The target is the NADP-binding domain of a 6-phosphogluconate dehydrogenase family protein from flowering plants. Its site centres on a hydrophobic strand flanked by helices.

Target sequence: MAVTRIGLAGLAVMGQNLALNIAEKGFPISVYNRTTSKVDETVQRAKVEGNLPVYGFHDPASFVNSIQKPRVVIMLVKAGAPVDQTIGNSCSTLGAG

Starting 63-residue minibinder: ESSLERLAKRIKKEFGLSPDDPIEIFIFRIKSESELDEIVDRILEIRPKAKEDVTVIIILKEE

In silico complex, binder last:
Amino acid sequence: MAVTRIGLAGLAVMGQNLALNIAEKGFPISVYNRTTSKVDETVQRAKVEGNLPVYGFHDPASFVNSIQKPRVVIMLVKAGAPVDQTIGNSCSTLGAG
Amino acid sequence: ESSLERLAKRIKKEFGLSPDDPIEIFIFRIKSESELDEIVDRILEIRPKAKEDVTVIIILKEE
């Protein structure tokens, strides 16, 4: 397994495309998704689309541990998801934070 | 507790990090995948300049 410095969580089609784009630029990338079939799908696309350095993980701990420090972790989330709701709560707590 | 502190705690729990681990958080809101190329360039610029053990880049896709 190549050393990665970048990880990406969230592998809907946009996330898969982003991971492959980063890998195509020559940056090995670790990928994770809660629905693990999306991880396998992304890795297969990487293999087919040029044997790109995309490394799949099925749990969040192995995902993070695969990324060499200092780690960059990209999270793709839909607006309205729990992460976005957490951010939005800053407006209701203090206005703009 | 601020919403950013709650967000940081959620991220740390999700990825098995210690509550005391410092992290940096960057947030990008986008409407279209066409915006991703520029964000990739920003991500690649952030990587060599990262000051903490973990930098989290959140990309929120709006509908």
């Amino acid at each position: 397994m190549a050393v990665t410095r970048i990880g990406l969580a969230g592998l809907a089609v946009m996330g898969q495309n982003l991971a492959l784009n980063i890998a195509e630029k020559g940056f090995p990338i670790s990928v994770y998704n809660r629905t693990t079939s999306k991880v396998d799908e992304t890795v297969q696309r990487a293999k087919v689309e040029g044997n790109l350095p995309v490394y799949g993980f099925h749990d969040p701990a192995s995902f993070v541990n695969s990324i060499q420090k200092p780690r960059v972790v990209i999270m793709l989330v839909k607006a309205g998801a729990p992460v976005d709701q957490t951010i939005g709560n800053s407006c209701s707590t203090l206005g703009a934070g | 507790e601020s919403s950013l502190e709650r967000l940081a705690k959620r991220i740390k729990k999700e990825f098995g990090l210690s509550p005391d681990d410092p992290i940096e958080i960057f947030i990008f809101r986008i409407k279209s995948e066409s915006e991703l190329d520029e964000i990739v360039d920003r991500i690649l610029e952030i990587r060599p300049k990262a000051k903490e053990d973990v930098t989290v880049i959140i990309i929120l896709k709006e509908e």

All structures and outcomes here are computed predictions, untested by experiment. Each mutant carries substitutions in the binder and is compared with the reference, the best design so far.

## Mutant 1: proline in a helix

What do L7->M, L36->P, R47->E and I58->T do? L7 touches target T86 and I87, L36 target M14 and L18, R47 target I6, F27 and V72, and I58 target M75 and V83.

The mutant is a poorer predicted binder. E47 gains a salt bridge to target R5, but P36 and T58 make little contact. Proline may also disturb the binder's second helix.

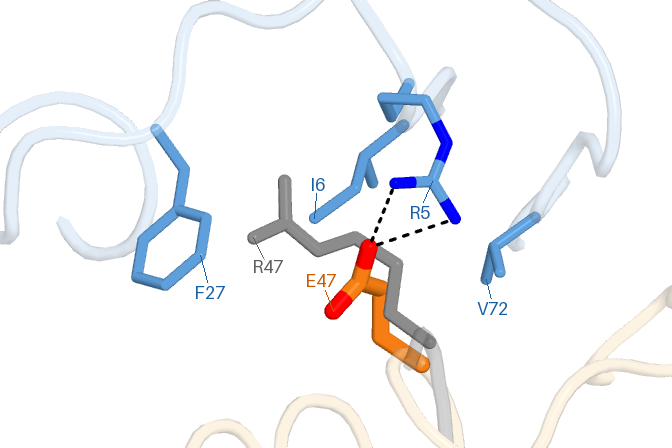
R47->E near target R5, I6, F27 and V72, with the old side chain gray, the new orange and target residues blue. These views use one predicted model apiece and draw its polar contacts as dashes; only those that persist from model to model count as bonds in the text.

## Mutant 2: helix and strand

How do L36->I, V40->A, V56->T and E62->T fare? L36 meets target M14 and L18, V40 target K25, and V56 target M75, while E62 grazes target A79.

This design is predicted to bind more tightly and becomes the reference. I36 additionally reaches target N17 and N21. The binder's second strand shifts register by one residue, so positions 56, 58, 60 and 62 now hydrogen-bond to the target strand's backbone. Either change could explain the gain.

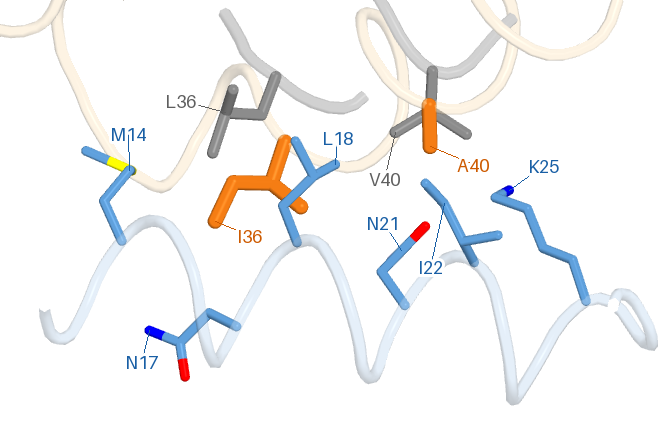
L36->I and V40->A beside target M14, N17, L18, N21 and K25.

## Mutant 3: conservative swaps

What about I36->V, D37->E, L44->I and E63->M? I36 spans target M14, N17, L18 and N21, D37 bonds to target N21 and K25, and L44 touches target K25 and F27. E63 has no steady partner.

By the score, the mutant is inferior. V36 loses target M14 and N17, and E37 loses the hydrogen bond to target N21, suggesting that side-chain length matters here.

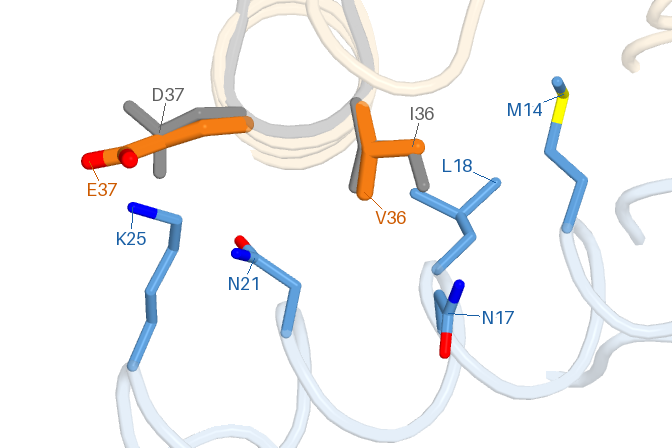
I36->V and D37->E beside target M14, N17, N21 and K25.

## Mutant 4: two valines

What follows from F15->V, R47->V, A50->Y and T55->Q? F15 nestles among target A9, F63, V64, V73 and M75, and R47 lies against target R5, I6, F27 and V72. A50 touches target P70, and T55 skims the target strand.

Predicted binding weakens. Q55 gains a hydrogen bond to target R71, but V15 keeps only target V73 and M75, V47 covers less, and Y50 disengages. Lost packing is a plausible cause.

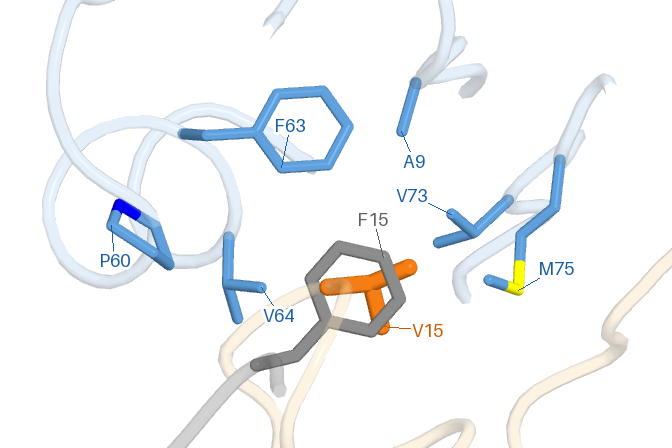
F15->V among target A9, F63, V64, V73 and M75.

## Mutant 5: methionine in the strand

Do I27->V, E33->K, E52->V and I58->M suit the site? E33 touches target M14 and hydrogen-bonds to target N17, while I58 covers target V72 and I74. I27 and E52 make only glancing contact.

The result is a far poorer predicted binder. M58 keeps the same partners and V27 gains packing, but K33 loses the hydrogen bond, which may contribute to the drop.

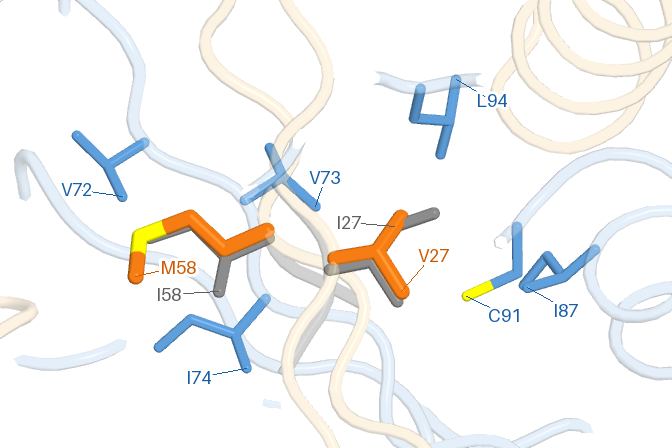
I58->M and I27->V with target V72, I74, I87 and L94.

## Mutant 6: valine returns

What happens with L4->F, I11->T, A40->V and E63->I? I11 rests on target M75 and A40 on target K25, while L4 and E63 are largely free of the target.

The mutant is predicted to bind more weakly. T11 scarcely reaches target M75. V40 adds target N21 and I22, but binder D41 and L44 lose target K25, perhaps displaced by the extra bulk.

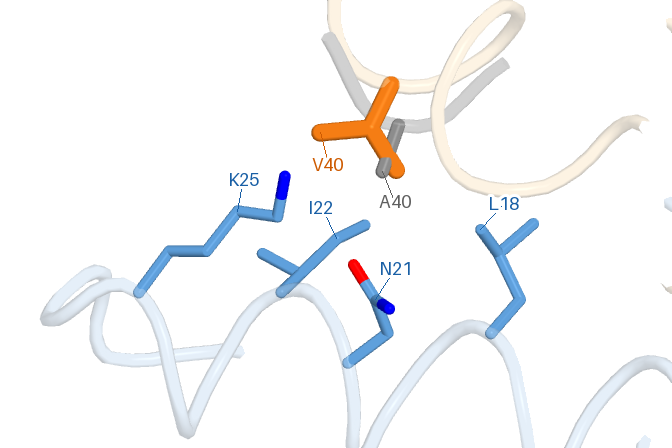
A40->V beside target N21, I22 and K25.

## Mutant 7: arginine to phenylalanine

How about S3->P, R47->F, E52->P and E63->N? S3 touches target N89 and S90, and R47 sits near the like-charged target R5. The two glutamates make little or no contact.

The score is essentially unchanged, and the reference stays. F47 removes the charge repulsion and keeps target R5, I6 and V72, but loses target F27. These effects may cancel.

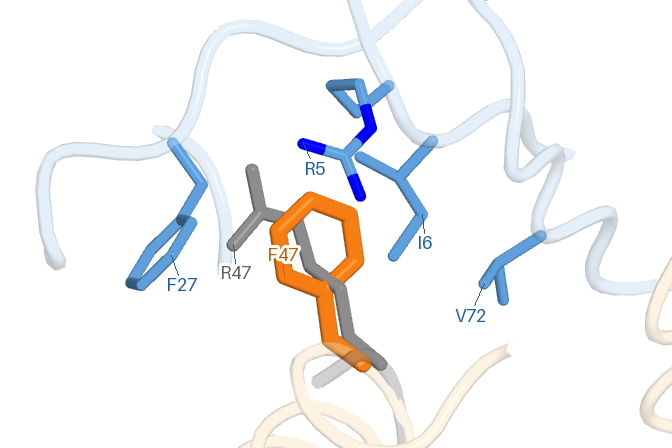
R47->F against target R5, I6, F27 and V72.

## Mutant 8: both helices and a strand

What comes of F15->V, I36->Q, D37->E and T56->W? F15 occupies the patch around target V73, I36 and D37 face the helix bearing target N21, and T56 pairs with the target strand.

This is a poorer predicted binder. E37 and W56 preserve their positions' contacts, while V15 and Q36 touch less of the target, again pointing to lost hydrophobic packing.

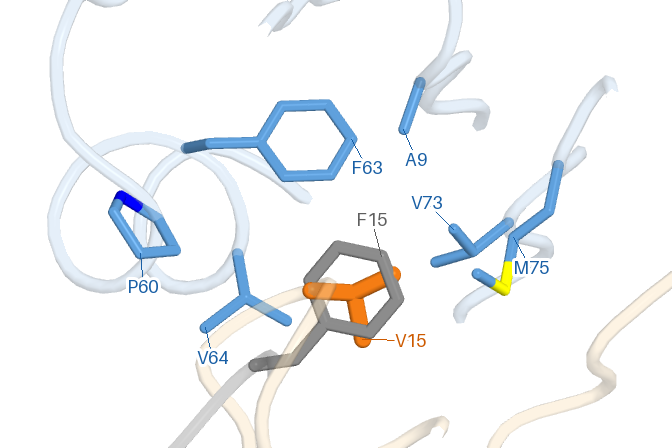
F15->V facing target F63, V64, V73 and M75.

## Mutant 9: two charges removed

Do E14->Q, F15->L, L60->I and K61->G matter? E14 and K61 form salt bridges with target R34 and D84, respectively. F15 sits in its hydrophobic patch, and L60 covers target I74 and L76.

Predicted binding holds about level, leaving the reference in place. L15 touches target F63, V64 and V73, and I60 keeps target I74. Both salt bridges vanish, so they appear dispensable.

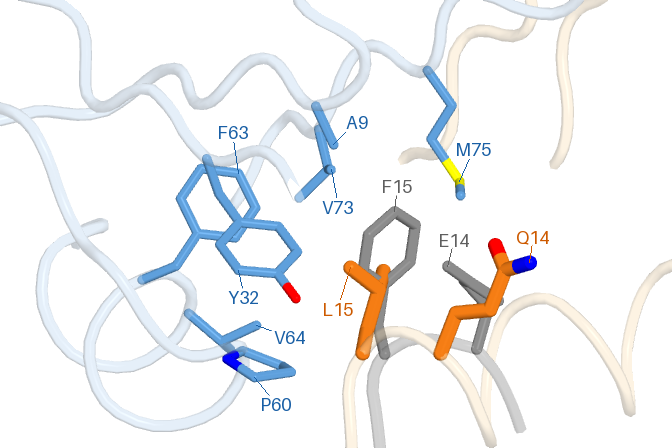
F15->L and E14->Q near target P60, F63, V64, V73 and M75.

## Mutant 10: two charges reversed

What do S3->P, D41->K, E52->P and K61->E change? D41 pairs with target K25 and K61 with target D84. S3 touches target N89 and S90, and E52 brushes target K69.

The mutant scores about the same and is not kept. Both salt bridges break, and E61 sits near the like-charged target D84. Water may screen these charges.

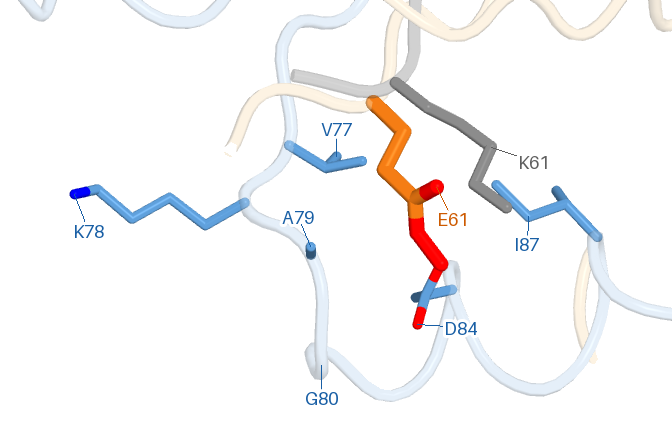
K61->E near target V77, D84 and I87.

## Mutant 11: glycine in a helix

How do L4->R, R6->Q, E14->L and L44->G perform? L44 lies against target K25 and F27, and E14 pairs with target R34. L4 and R6 hardly reach the target.

They give a design that is inferior by the score. L14 makes only faint contact, and G44 has no steady partner. Glycine probably costs both packing and helix stability.

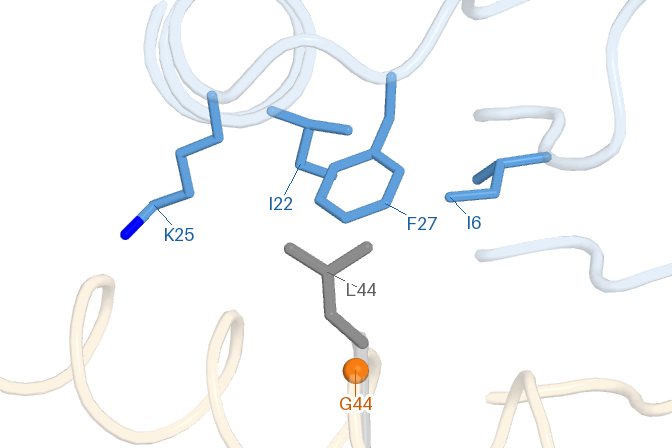
L44->G beside target K25 and F27.

## Mutant 12: two leucines

What about K13->R, F15->L, I30->L and E63->N? F15 fills the patch around target V73, and I30 touches target M14. K13 and E63 lack steady contacts.

This mutant is a better predicted binder and becomes the reference. L15 touches just target V73 and M75, L30 keeps target M14, and N63 grazes target K78 and A79. The contacts do not explain the gain.

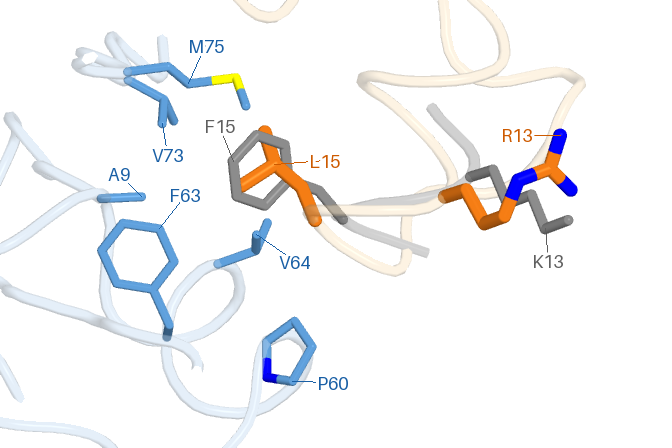
F15->L and K13->R with target F63, V64, V73 and M75.

## Mutant 13: trading polarity

What follows from F26->D, S32->T, D37->L and I59->V? F26 touches target L94, D37 bonds to target N21 and K25, and I59 meets target V77 and I87. S32 skims target M14.

Binding is predicted to be far weaker. D26 loses target L94, V59 loses target I87, and L37 cannot make either polar bond. Mismatched polarity at binder positions 26 and 37 likely contributes.

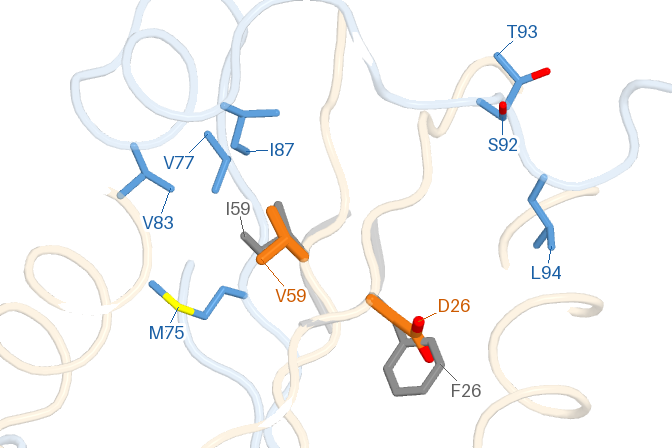
I59->V and F26->D near target V77, I87 and L94.

## Mutant 14: longer helix side chains

Do D37->E, A40->M, I46->T and I57->V fit? D37 engages target N21 and K25, A40 target K25, and I57 target M75. I46 has no steady partner.

The mutant is inferior by the score. M40 reaches target L18 and I22, but binder I36, E37, L44 and V57 all lose contacts. As with valine, bulk at position 40 may unseat its neighbours.

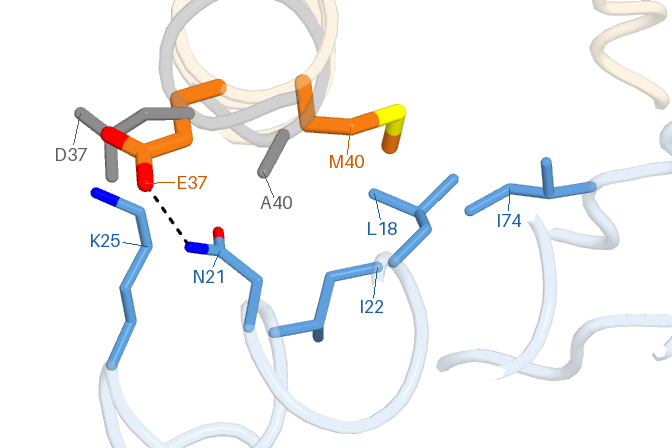
A40->M and D37->E beside target L18, N21, I22 and K25.

## Mutant 15: a ring in the strand

What happens with E33->L, I46->D, K51->W and L60->F? E33 hydrogen-bonds to target N17, and L60 covers target I74 and L76. I46 and K51 make little or no contact.

A far poorer predicted binder results. F60 adds target L18, yet binder L33 and I36 both lose target N17. The ring may crowd the interface, and aspartate at 46 may destabilize the binder's helix.

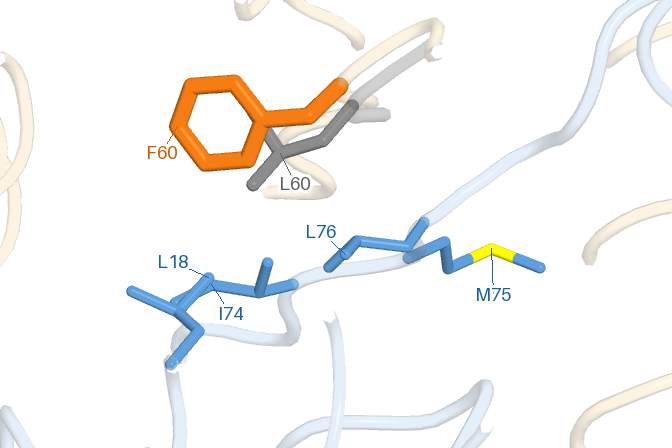
L60->F against target L18, I74 and L76.

## Mutant 16: an amide in the strand

How do E14->Y, F28->I, E52->D and L60->N fare? L60 covers target I74 and L76, and E52 touches target K69. E14 now only grazes the target, and F28 makes no steady contact.

The mutant is predicted to bind far more weakly. Y14 gains target Y32 and M75, while N60 keeps its backbone bonds but loses target I74. Burying an amide there is probably costly.

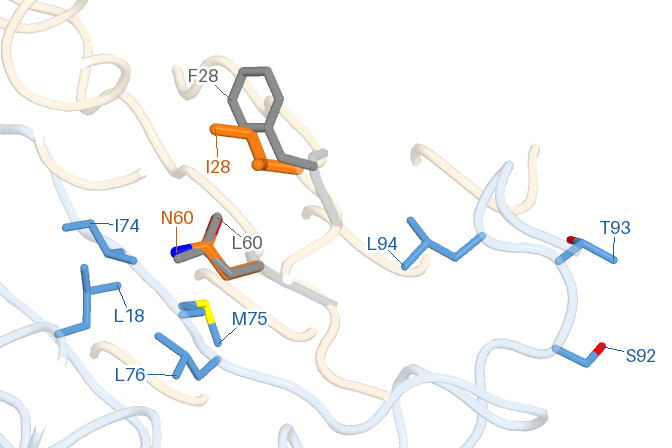
L60->N and F28->I with target I74, L76 and L94.

## What the target wants

Mutant 12 is the best design, far superior to the start by the score, with a confidently predicted interface. It carries K13->R, F15->L, I30->L, L36->I, V40->A, V56->T, E62->T and E63->N.

Final sequence: ESSLERLAKRIKRELGLSPDDPIEIFIFRLKSESEIDEIADRILEIRPKAKEDVTTIIILKTN

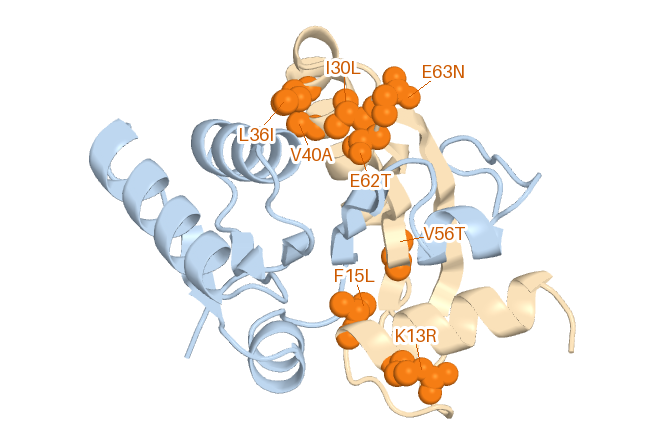
The final complex, with the target pale blue, the binder pale orange and substituted side chains as orange spheres.

Substitutions always came in groups, so individual preferences are inferred. The predictions favor a binder strand whose positions 56, 58, 60 and 62 pair with the target backbone between R71 and A79, with aliphatic side chains at binder positions 57 to 60.

Along the binder's second helix, they favor isoleucine at 36, a small alanine at 40 and leucine at 44, with E33 and D37 bonding to target N17, N21 and K25. Elsewhere, binder position 15 suits leucine or phenylalanine, and positions 11, 26 and 30 supply hydrophobic packing.

The salt bridges from binder positions 14, 41 and 61 look optional. The predictions disfavor valine at 15, aspartate at 26, extra bulk at 40, phenylalanine or asparagine at 60, and proline or glycine on the second helix's contact face.